Q: What is the target, and where does the antibody sit on it?

A: It is TusB, a sulfurtransferase complex subunit from Archaea. The modelled site spans helix, strand and loop residues, including the start of the chain and a stretch near its end.

Q: Here is the target sequence: MKVRYLIWLSNQCTSVREIIEVMKTQGIETDLLLVQDGVYLVDKGCPHTAEIQDLKVKVHALKQHIEERGISARLVVDVDQIEYPELVDLLMEKYDKVISL

The starting antibody Fv, numbered sequentially along each chain, is: VH: QITLKESGPTLVKPTQTLTLTCTFSGFSLDEDSPRFSWIRQPPGKALEWLASIRSPISKKYNPSLKSRLTVTKDTSKNQVVLTMTNMDPVDTATYYCAREEKGAFAYWGQGTLVTVSS VL: DIQMTQSPSSLSTSVGDRVTITCRASQDIYYDLAWYQQKPGKAPKLLIYDITSRPSGVASRFSGSGSGTDFTFTISSLQPEDVATYFCQQHQKLPFTFGQGTKLEIK

In silico complex, binder last:
């Protein structure tokens, strides 16, 4: 099986291109987990959102945090919107390592 | 070499409880506790995922069958055990254990056919 | 539950032909799609995971493609030993679910 890491973003819309590209050179696939203000990375107002489409990575986000911020109609990429039980399964079963930014 | 083998009765009467054991071997000493799944296949039909276990606190069940299933793991014996209550003729199937890695199954036992008949 | 629908249900073709089997998910499953080969009386064998990735030891004639809800499995040049039933599987959400299968035969 491929080695796959999960990048946890919680603070703000942040560029992730460089870390994802570096991980790929090491044979490590990466996906994103967006929680709290990190969900703004997929909001149309974030300057880094276009990176996600180019990188073709899977994006998970807590549905509750998207709804609380009122951005459900503003998402510009396909987002796997998950609930808390699914978050626990993600962290425990689907990835080899979690990296917090 | 990772190997898995299912064992248990091949004939069960309706209403009885089925107990199947998966015995595994050949894994690396550096591996964390592997997750094992039970998957069944009625003759000529699709595979159906039943349950999985990594540890006593990490178990998952197919919601449609959850009330009838119990999965346990005994690491000292290299065994995973499935118990399924109130068996019915529609439960006739080949039962497989498989090692789960991120939701896919690269390692399977040979399977054991369980017939439920009076 | 996520339903997996395969097409066709059976297929008969000649050695050396290109074989294409499709699988559709009832909702977006991203890259969480695997393909299995199963010969009569045997356990399934994993051929493809994460849509396109082959495990070590799987022949290069087996390939996968697709995204989202629509996926394709291809055998580039059918060999006699490829007679089997082929299944897709989603591993996006529990319960994990499988396609009904495509029975592949040689004319």
């Amino acid at each position: 099986m491929k080695v796959r890491y999960l990048i946890w973003l919680s603070n703000q819309c942040t560029s992730v291109r460089e870390i994802i590209e570096v991980m790929k050179t090491q044979g490590i696939e990466t996906d994103l987990l967006l929680v709290q203000d990190g969900v703004y990375l997929v909001d149309k107002g974030c300057p880094h959102t276009a990176e996600i489409q180019d990188l073709k990575v899977k994006v998970h986000a807590l549905k509750q945090h998207i709804e609380e911020r009122g951005i459900s109609a503003r998402l510009v990429v396909d987002v796997d919107q998950i609930e808390y039980p699914e978050l626990v399964d993600l962290l425990m079963e689907k990835y080899d390592k979690v990296i917090s930014l | 070499q990772i190997t898995l083998k299912e064992s248990g009765p091949t004939l069960v009467k309706p209403t009885q409880t089925l107990t199947l054991t998966c015995t595994f071997s050949g894994f690396s000493l550096d591996e964390d506790s592997p997750r094992f799944s039970w998957i069944r296949q009625p003759p000529g039909k699709a595979l159906e995922w039943l349950a999985s276990i990594r540890s006593p606190i990490s178990k998952k069940y197919n919601p449609s069958l959850k009330s009838r299933l119990t999965v346990t793991k005994d690491t000292s014996k290299n065994q995973v055990v499935l118990t399924m209550t109130n068996m019915d003729p529609v439960d006739t199937a080949t039962y497989y254990c498989a090692r789960e890695e991120k939701g896919a199954f690269a390692y399977w036992g040979q399977g054991t056919l369980v017939t439920v008949s009076s | 539950d996520i339903q997996m629908t395969q097409s066709p249900s059976s297929l008969s073709t000649s050695v050396g032909d290109r074989v294409t089997i499709t699988c559709r998910a009832s909702q977006d499953i991203y890259y969480d799609l695997a393909w299995y080969q199963q010969k009569p009386g045997k356990a399934p064998k994993l051929l493809i995971y994460d849509i396109t990735s082959r495990p070590s030891g799987v022949a290069s004639r087996f390939s996968g493609s697709g995204s989202g809800t629509d996926f394709t499995f291809t055998i580039s040049s059918l060999q006699p030993e490829d007679v089997a039933t082929y299944f897709c599987q989603q591993h996006q959400k529990l319960p994990f679910t499988f396609g009904q299968g495509t029975k592949l035969e040689i004319k």

What are the comparisons based on?

A: Every structure and binding verdict here comes from computation, and none from experiment. Each candidate is built on the running best and compared with it.

Q: The first candidate pairs heavy R54Q with light Y31L. What do those positions touch?

A: Heavy Arg54 forms a salt bridge with target Glu93, while light Tyr31 lies against target Arg4, Asp31 and Lys58, hydrogen bonding to the first two. The pair is predicted to be strongly deleterious. No reliable pose emerges, perhaps because both substitutions remove polar anchors.

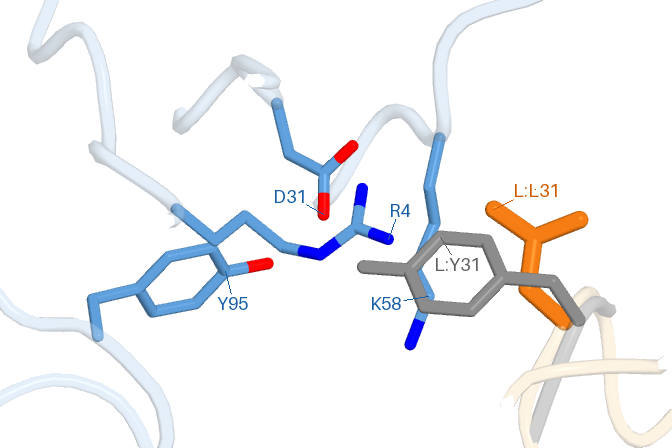
Light Y31L is overlaid on the earlier pose, with the old side chain gray, the new one orange, and target Arg4, Asp31, Lys58 and Tyr95 blue. Only one of the repeated predictions is pictured each time, with dashes for its possible hydrogen bonds; the text goes by what most predictions agree on, which may be fewer bonds.

Q: What about heavy A106I alone?

A: Heavy Ala106, in CDR-H3, has no consistent target contact. Predicted affinity is higher, and this becomes the running best. Isoleucine grazes target Met1, while heavy Lys60 loses its salt bridge to target Asp89. Extra hydrophobic reach may help, though so faint a contact explains little.

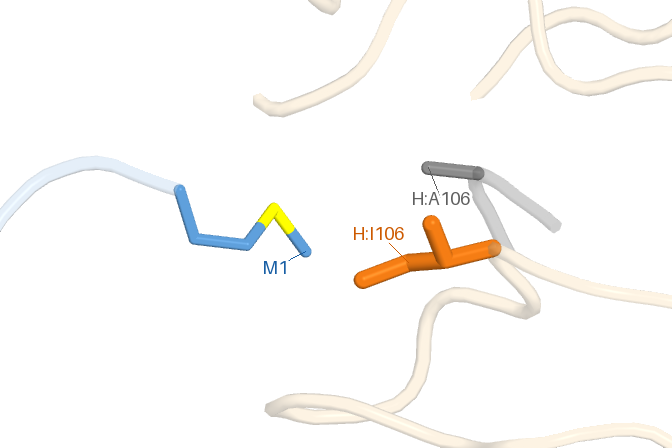
Heavy A106I is shown beside target Met1.

Q: And heavy R54Y with heavy I106V?

A: Heavy Arg54 pairs with target Glu93, and heavy Ile106 brushes target Met1. The modelled interaction gets much weaker. Tyrosine rests on Glu93 without complementing its charge, and valine falls short of Met1. Either loss could matter, even though heavy Lys60 regains its salt bridge.

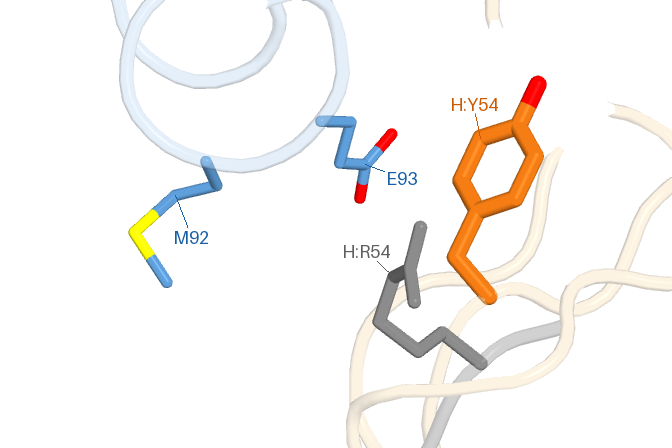
Heavy R54Y is shown with target Met92 and Glu93.

Q: How do heavy K60N and light D50W fare?

A: Heavy Lys60 lies against target Asp89, and light Asp50, in CDR-L2, forms a salt bridge with target Arg4. Predicted affinity is far lower. Asparagine makes no lasting contact, while tryptophan lies against target Lys2 and Arg4, and light Ser53 loses its hydrogen bond to Lys2. Bulk seems a poor replacement for charge here.

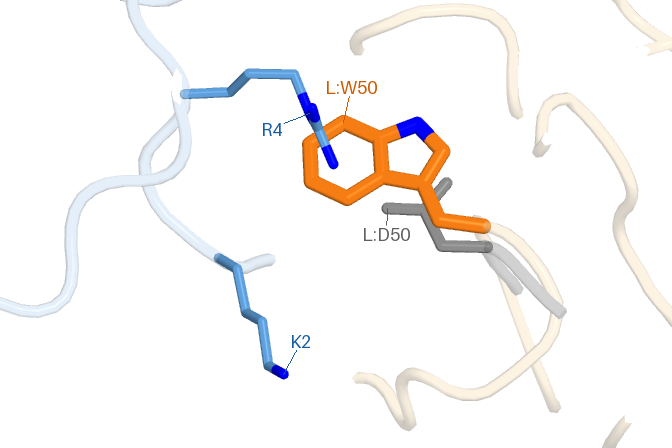
Light D50W is shown with target Lys2 and Arg4.

Q: What happens with light Y30F and light K93R?

A: Light Tyr30, in CDR-L1, contacts target Lys58, Asp78 and Asp80; light Lys93, in CDR-L3, bridges to target Asp80 and Glu86. The pair is predicted to be beneficial and is carried forward. Phenylalanine adds contact with target Val79. Arginine keeps the Asp80 bridge, touches Glu86 without bridging, and hydrogen bonds to the backbone of target Gln81. Either new contact could contribute.

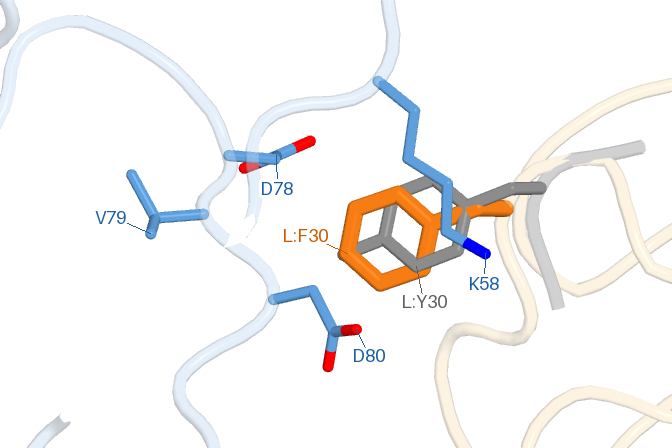
Light Y30F is shown with target Lys58, Asp78, Val79 and Asp80.

Q: And heavy I57L, heavy A104N and light H91S together?

A: Heavy Ile57 has no persistent contact, heavy Ala104 skims target Met1, and the backbone of light His91 hydrogen bonds to target Lys94. The modelled interaction gets stronger, so all three join the running best. Leucine stays off the target, asparagine packs against Met1, and serine keeps the backbone bond. Light Asp32 gains a salt bridge to Lys94, possibly because serine leaves more room, but the credit cannot be divided.

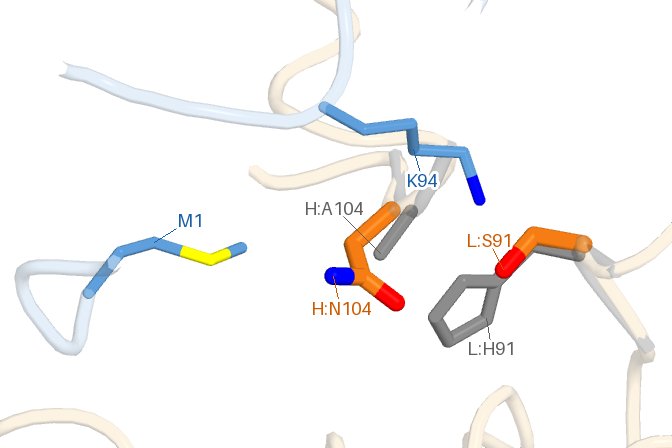
Light H91S and heavy A104N are shown with target Met1 and Lys94.

Q: What about heavy K102W with light Y49I?

A: Heavy Lys102 bridges to target Asp96, contacts target Lys94 and Tyr95, and hydrogen bonds to the backbone of target Lys2. Light Tyr49, a framework residue, also bonds to that backbone and covers target Met1 and Lys2. Predicted affinity is much lower. The pose shifts, with tryptophan against target Glu93 and Lys94 and isoleucine out of contact. Heavy Glu101 and Asn104 also leave Met1, suggesting a loosened hold on the target's N-terminus.

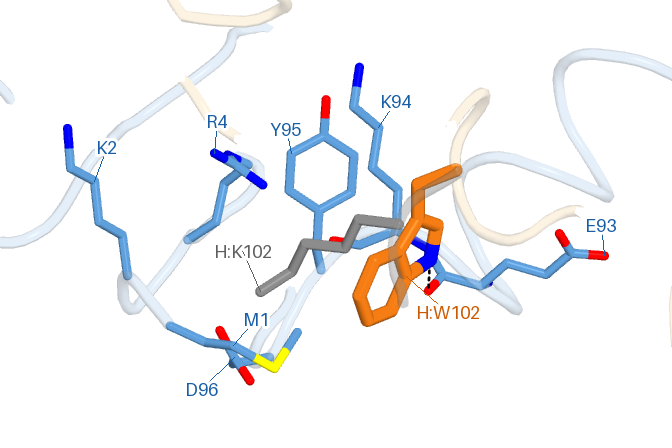
Heavy K102W is shown near target Lys2, Glu93, Lys94 and Asp96.

Q: How about light D50N with light S91R?

A: Light Asp50 pairs with target Arg4, and light Ser91 bonds through its backbone to target Lys94. This candidate is predicted to be highly deleterious and has no dependable pose. Removing an acid and adding a base near two positive target residues probably creates repulsion.

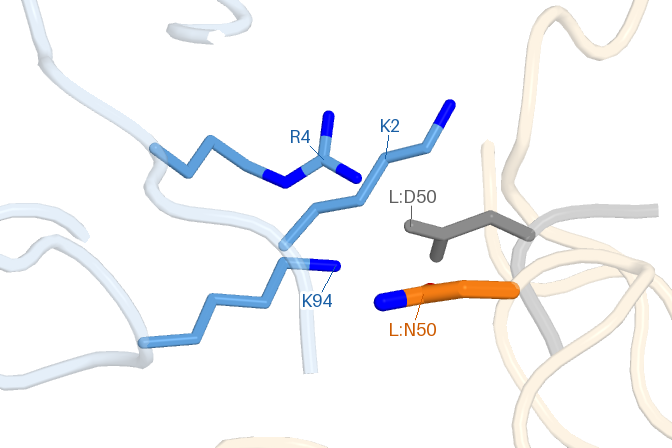
Light D50N is shown with target Lys2, Arg4 and Lys94.

Q: What do heavy K60D and heavy K102I do?

A: Heavy Lys60 only grazes target Asp89, whereas heavy Lys102 engages target Lys2, Lys94, Tyr95 and Asp96. The modelled interaction gets far weaker, and the pose is uncertain. Isoleucine cannot make lysine's polar bonds, and aspartate may repel Asp89.

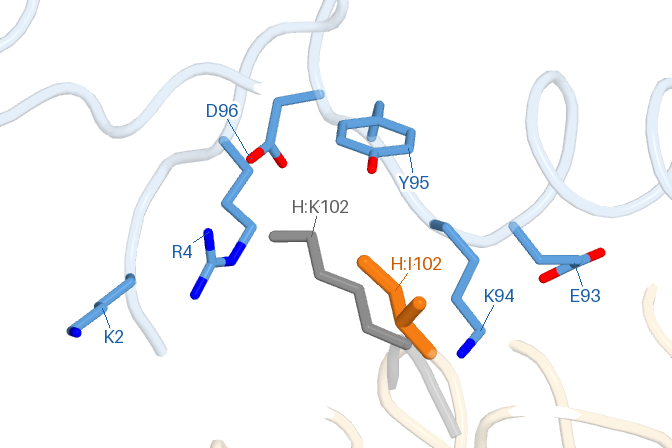
Heavy K102I is overlaid on the earlier pose near target Lys2, Lys94, Tyr95 and Asp96.

Q: And heavy K102W with light D50Q and light R93S?

A: The original residues form salt bridges with target Asp96, Arg4 and Asp80, respectively. Predicted affinity drops steeply, with no trustworthy pose to inspect. Lost charge pairing across the site is a plausible cause.

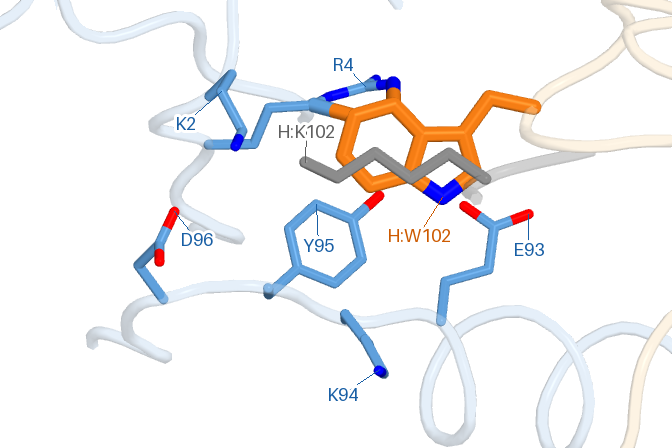
Heavy K102W is shown near target Lys2, Arg4, Lys94 and Asp96.

Q: What follows from light D32L and light Q92N?

A: Light Asp32 bridges to target Lys58 and Lys94, and light Gln92 hydrogen bonds to target Lys58 and Asp80. The combination is predicted to be strongly deleterious. Leucine merely brushes target Arg4 and Lys58, while asparagine bonds to Lys58 but misses Asp80. Depriving both lysines of their acidic partner probably contributes.

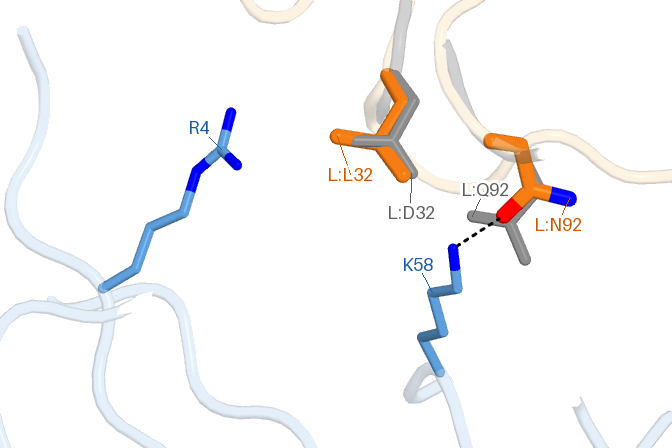
Light Q92N and D32L are shown with target Arg4 and Lys58, the old binder overlaid on the new pose.

Q: What about light F30Y with light Q92L?

A: Light Phe30 lies across target Lys58, Asp78, Val79 and Asp80, and light Gln92 bonds to Lys58 and Asp80. The pair is predicted to be neutral, and the running best stays. Leucine only skims glutamine's partners, while tyrosine hydrogen bonds to Asp78 and the backbone of Asp80. Gains and losses may cancel.

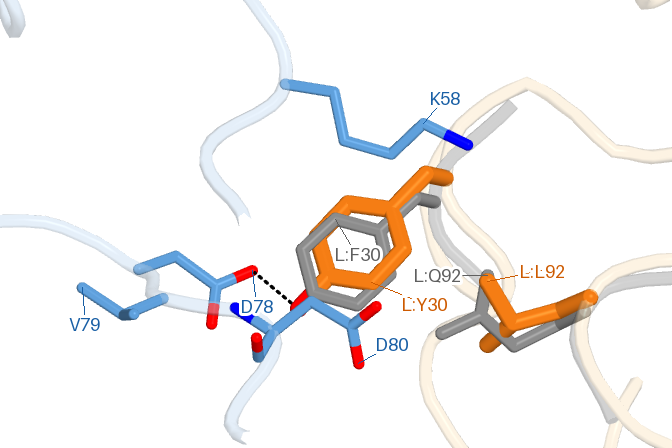
Light F30Y and Q92L are shown with target Lys58, Asp78, Val79 and Asp80.

Q: And light F30Y with light R93G?

A: Light Phe30 covers that same patch, and light Arg93 engages target Asp80, Gln81 and Glu86. Predicted affinity is far lower, and no convincing pose forms. Since tyrosine is tolerated in other candidates, glycine is the likelier cause, removing a charged side chain and perhaps loosening the loop.

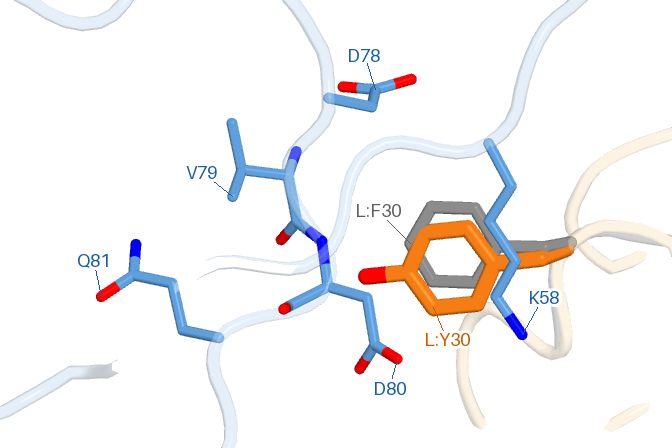
Light F30Y is overlaid on the earlier pose near target Lys58, Asp78, Val79, Asp80 and Gln81.

Q: What does light Q92N do by itself?

A: Light Gln92 hydrogen bonds to target Lys58 and Asp80. With asparagine, the modelled interaction gets much weaker. The pose shifts, the new residue just grazes Lys58, and heavy Lys102 loses its bond to target Lys2. Shorter reach may matter, but leucine also lacks glutamine's bonds and is tolerated alongside light Tyr30, so those bonds may not be the whole explanation.

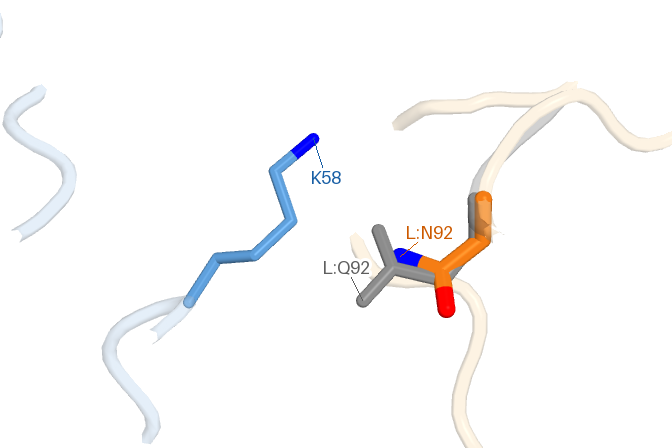
Light Q92N is shown with target Lys58, the old binder overlaid on the new pose.

Q: And heavy I106F?

A: Heavy Ile106 now sits against target Met1. The substitution is predicted to be highly deleterious. Phenylalanine still contacts Met1, but heavy Glu101 and Asn104 no longer do, and heavy Arg35 stops packing against target Glu93. The larger ring may crowd out its neighbours.

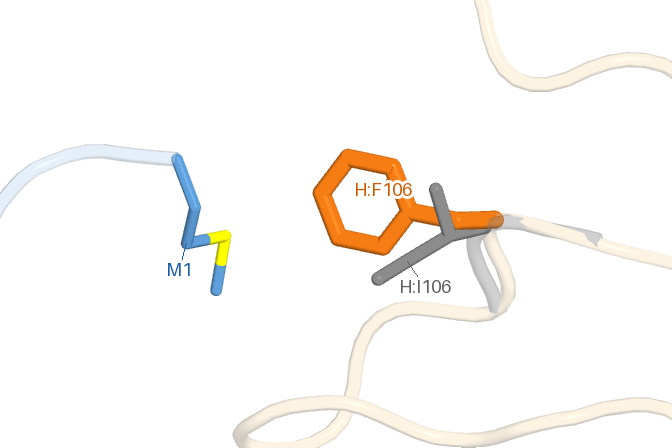
Heavy I106F is shown beside target Met1.

Q: How do heavy R54Y, light D28Y and light Y31D fare?

A: Heavy Arg54 pairs with target Glu93, light Asp28 sits near the like-charged target Asp78, and light Tyr31 contacts target Arg4, Asp31 and Lys58. Predicted affinity is much lower. Light Tyr28 hydrogen bonds to Asp78 and light Asp31 bridges to Arg4 and Lys58, but heavy Tyr54 has no stable contact. The new bonds apparently cannot offset losing the arginine, the aromatic ring, or both.

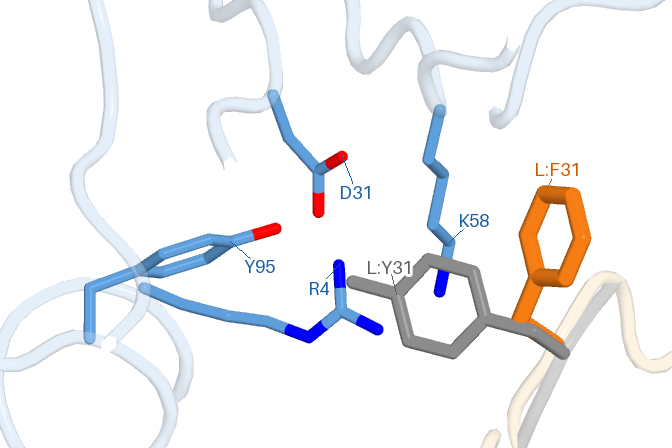
Light Y31F is overlaid on the earlier pose near target Arg4, Asp31, Lys58 and Tyr95.

Q: And heavy N104L, light Y31F and light S53G, which precede that candidate in the series?

A: Heavy Asn104 contacts target Met1, light Tyr31 hydrogen bonds to target Asp31, and light Ser53 bonds to target Lys2. Against the same running best, the modelled interaction gets far weaker, leaving no reliable pose. Both light substitutions remove hydroxyl groups, which may explain it, though none of the three is isolated.

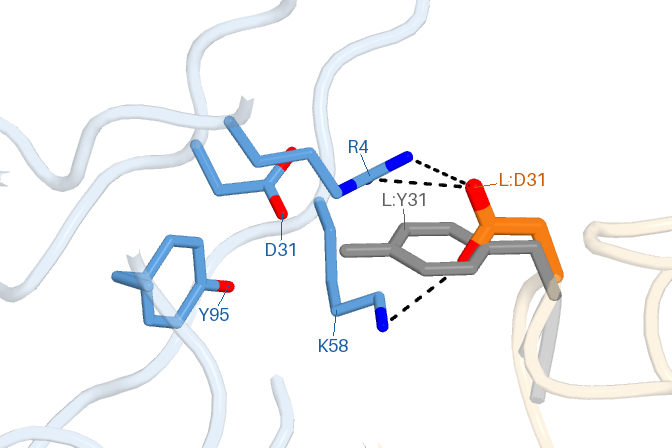
Light Y31D is shown with target Arg4, Asp31, Lys58 and Tyr95.

Q: Which design comes out best overall?

A: The one carrying heavy I57L, A104N and A106I with light Y30F, H91S and K93R. Its predicted affinity is far higher than the start's, and its interface is modelled with confidence. Its sequence is: VH: QITLKESGPTLVKPTQTLTLTCTFSGFSLDEDSPRFSWIRQPPGKALEWLASIRSPLSKKYNPSLKSRLTVTKDTSKNQVVLTMTNMDPVDTATYYCAREEKGNFIYWGQGTLVTVSS VL: DIQMTQSPSSLSTSVGDRVTITCRASQDIFYDLAWYQQKPGKAPKLLIYDITSRPSGVASRFSGSGSGTDFTFTISSLQPEDVATYFCQQSQRLPFTFGQGTKLEIK

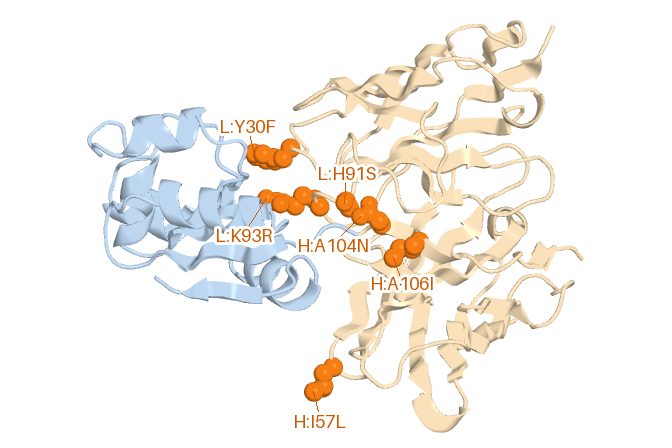
The final complex shows the target in pale blue and the binder in pale orange, with side chains that differ from the start as orange spheres.

Q: What does this target want from a binder?

A: The predictions favor charges matched patch by patch. Heavy Arg35 and Arg54 meet target Glu93, heavy Lys102 meets target Asp96, and light Arg93 meets target Asp80. Acids suit light 50, facing target Arg4, and light 32, facing target Lys58 and Lys94.

They also favor an aromatic ring at light 30, tyrosines that both pack and hydrogen bond at light 31 and 49, and glutamine over asparagine at light 92. Around target Met1, they favor asparagine at heavy 104 and a medium-sized hydrophobic residue, isoleucine, at heavy 106.

They disfavor trading paired charges for bulk, adding positive charge near the target's basic residues, and placing phenylalanine at heavy 106. Most substitutions come in groups, so the clearest single-position evidence is at heavy 106 and light 92.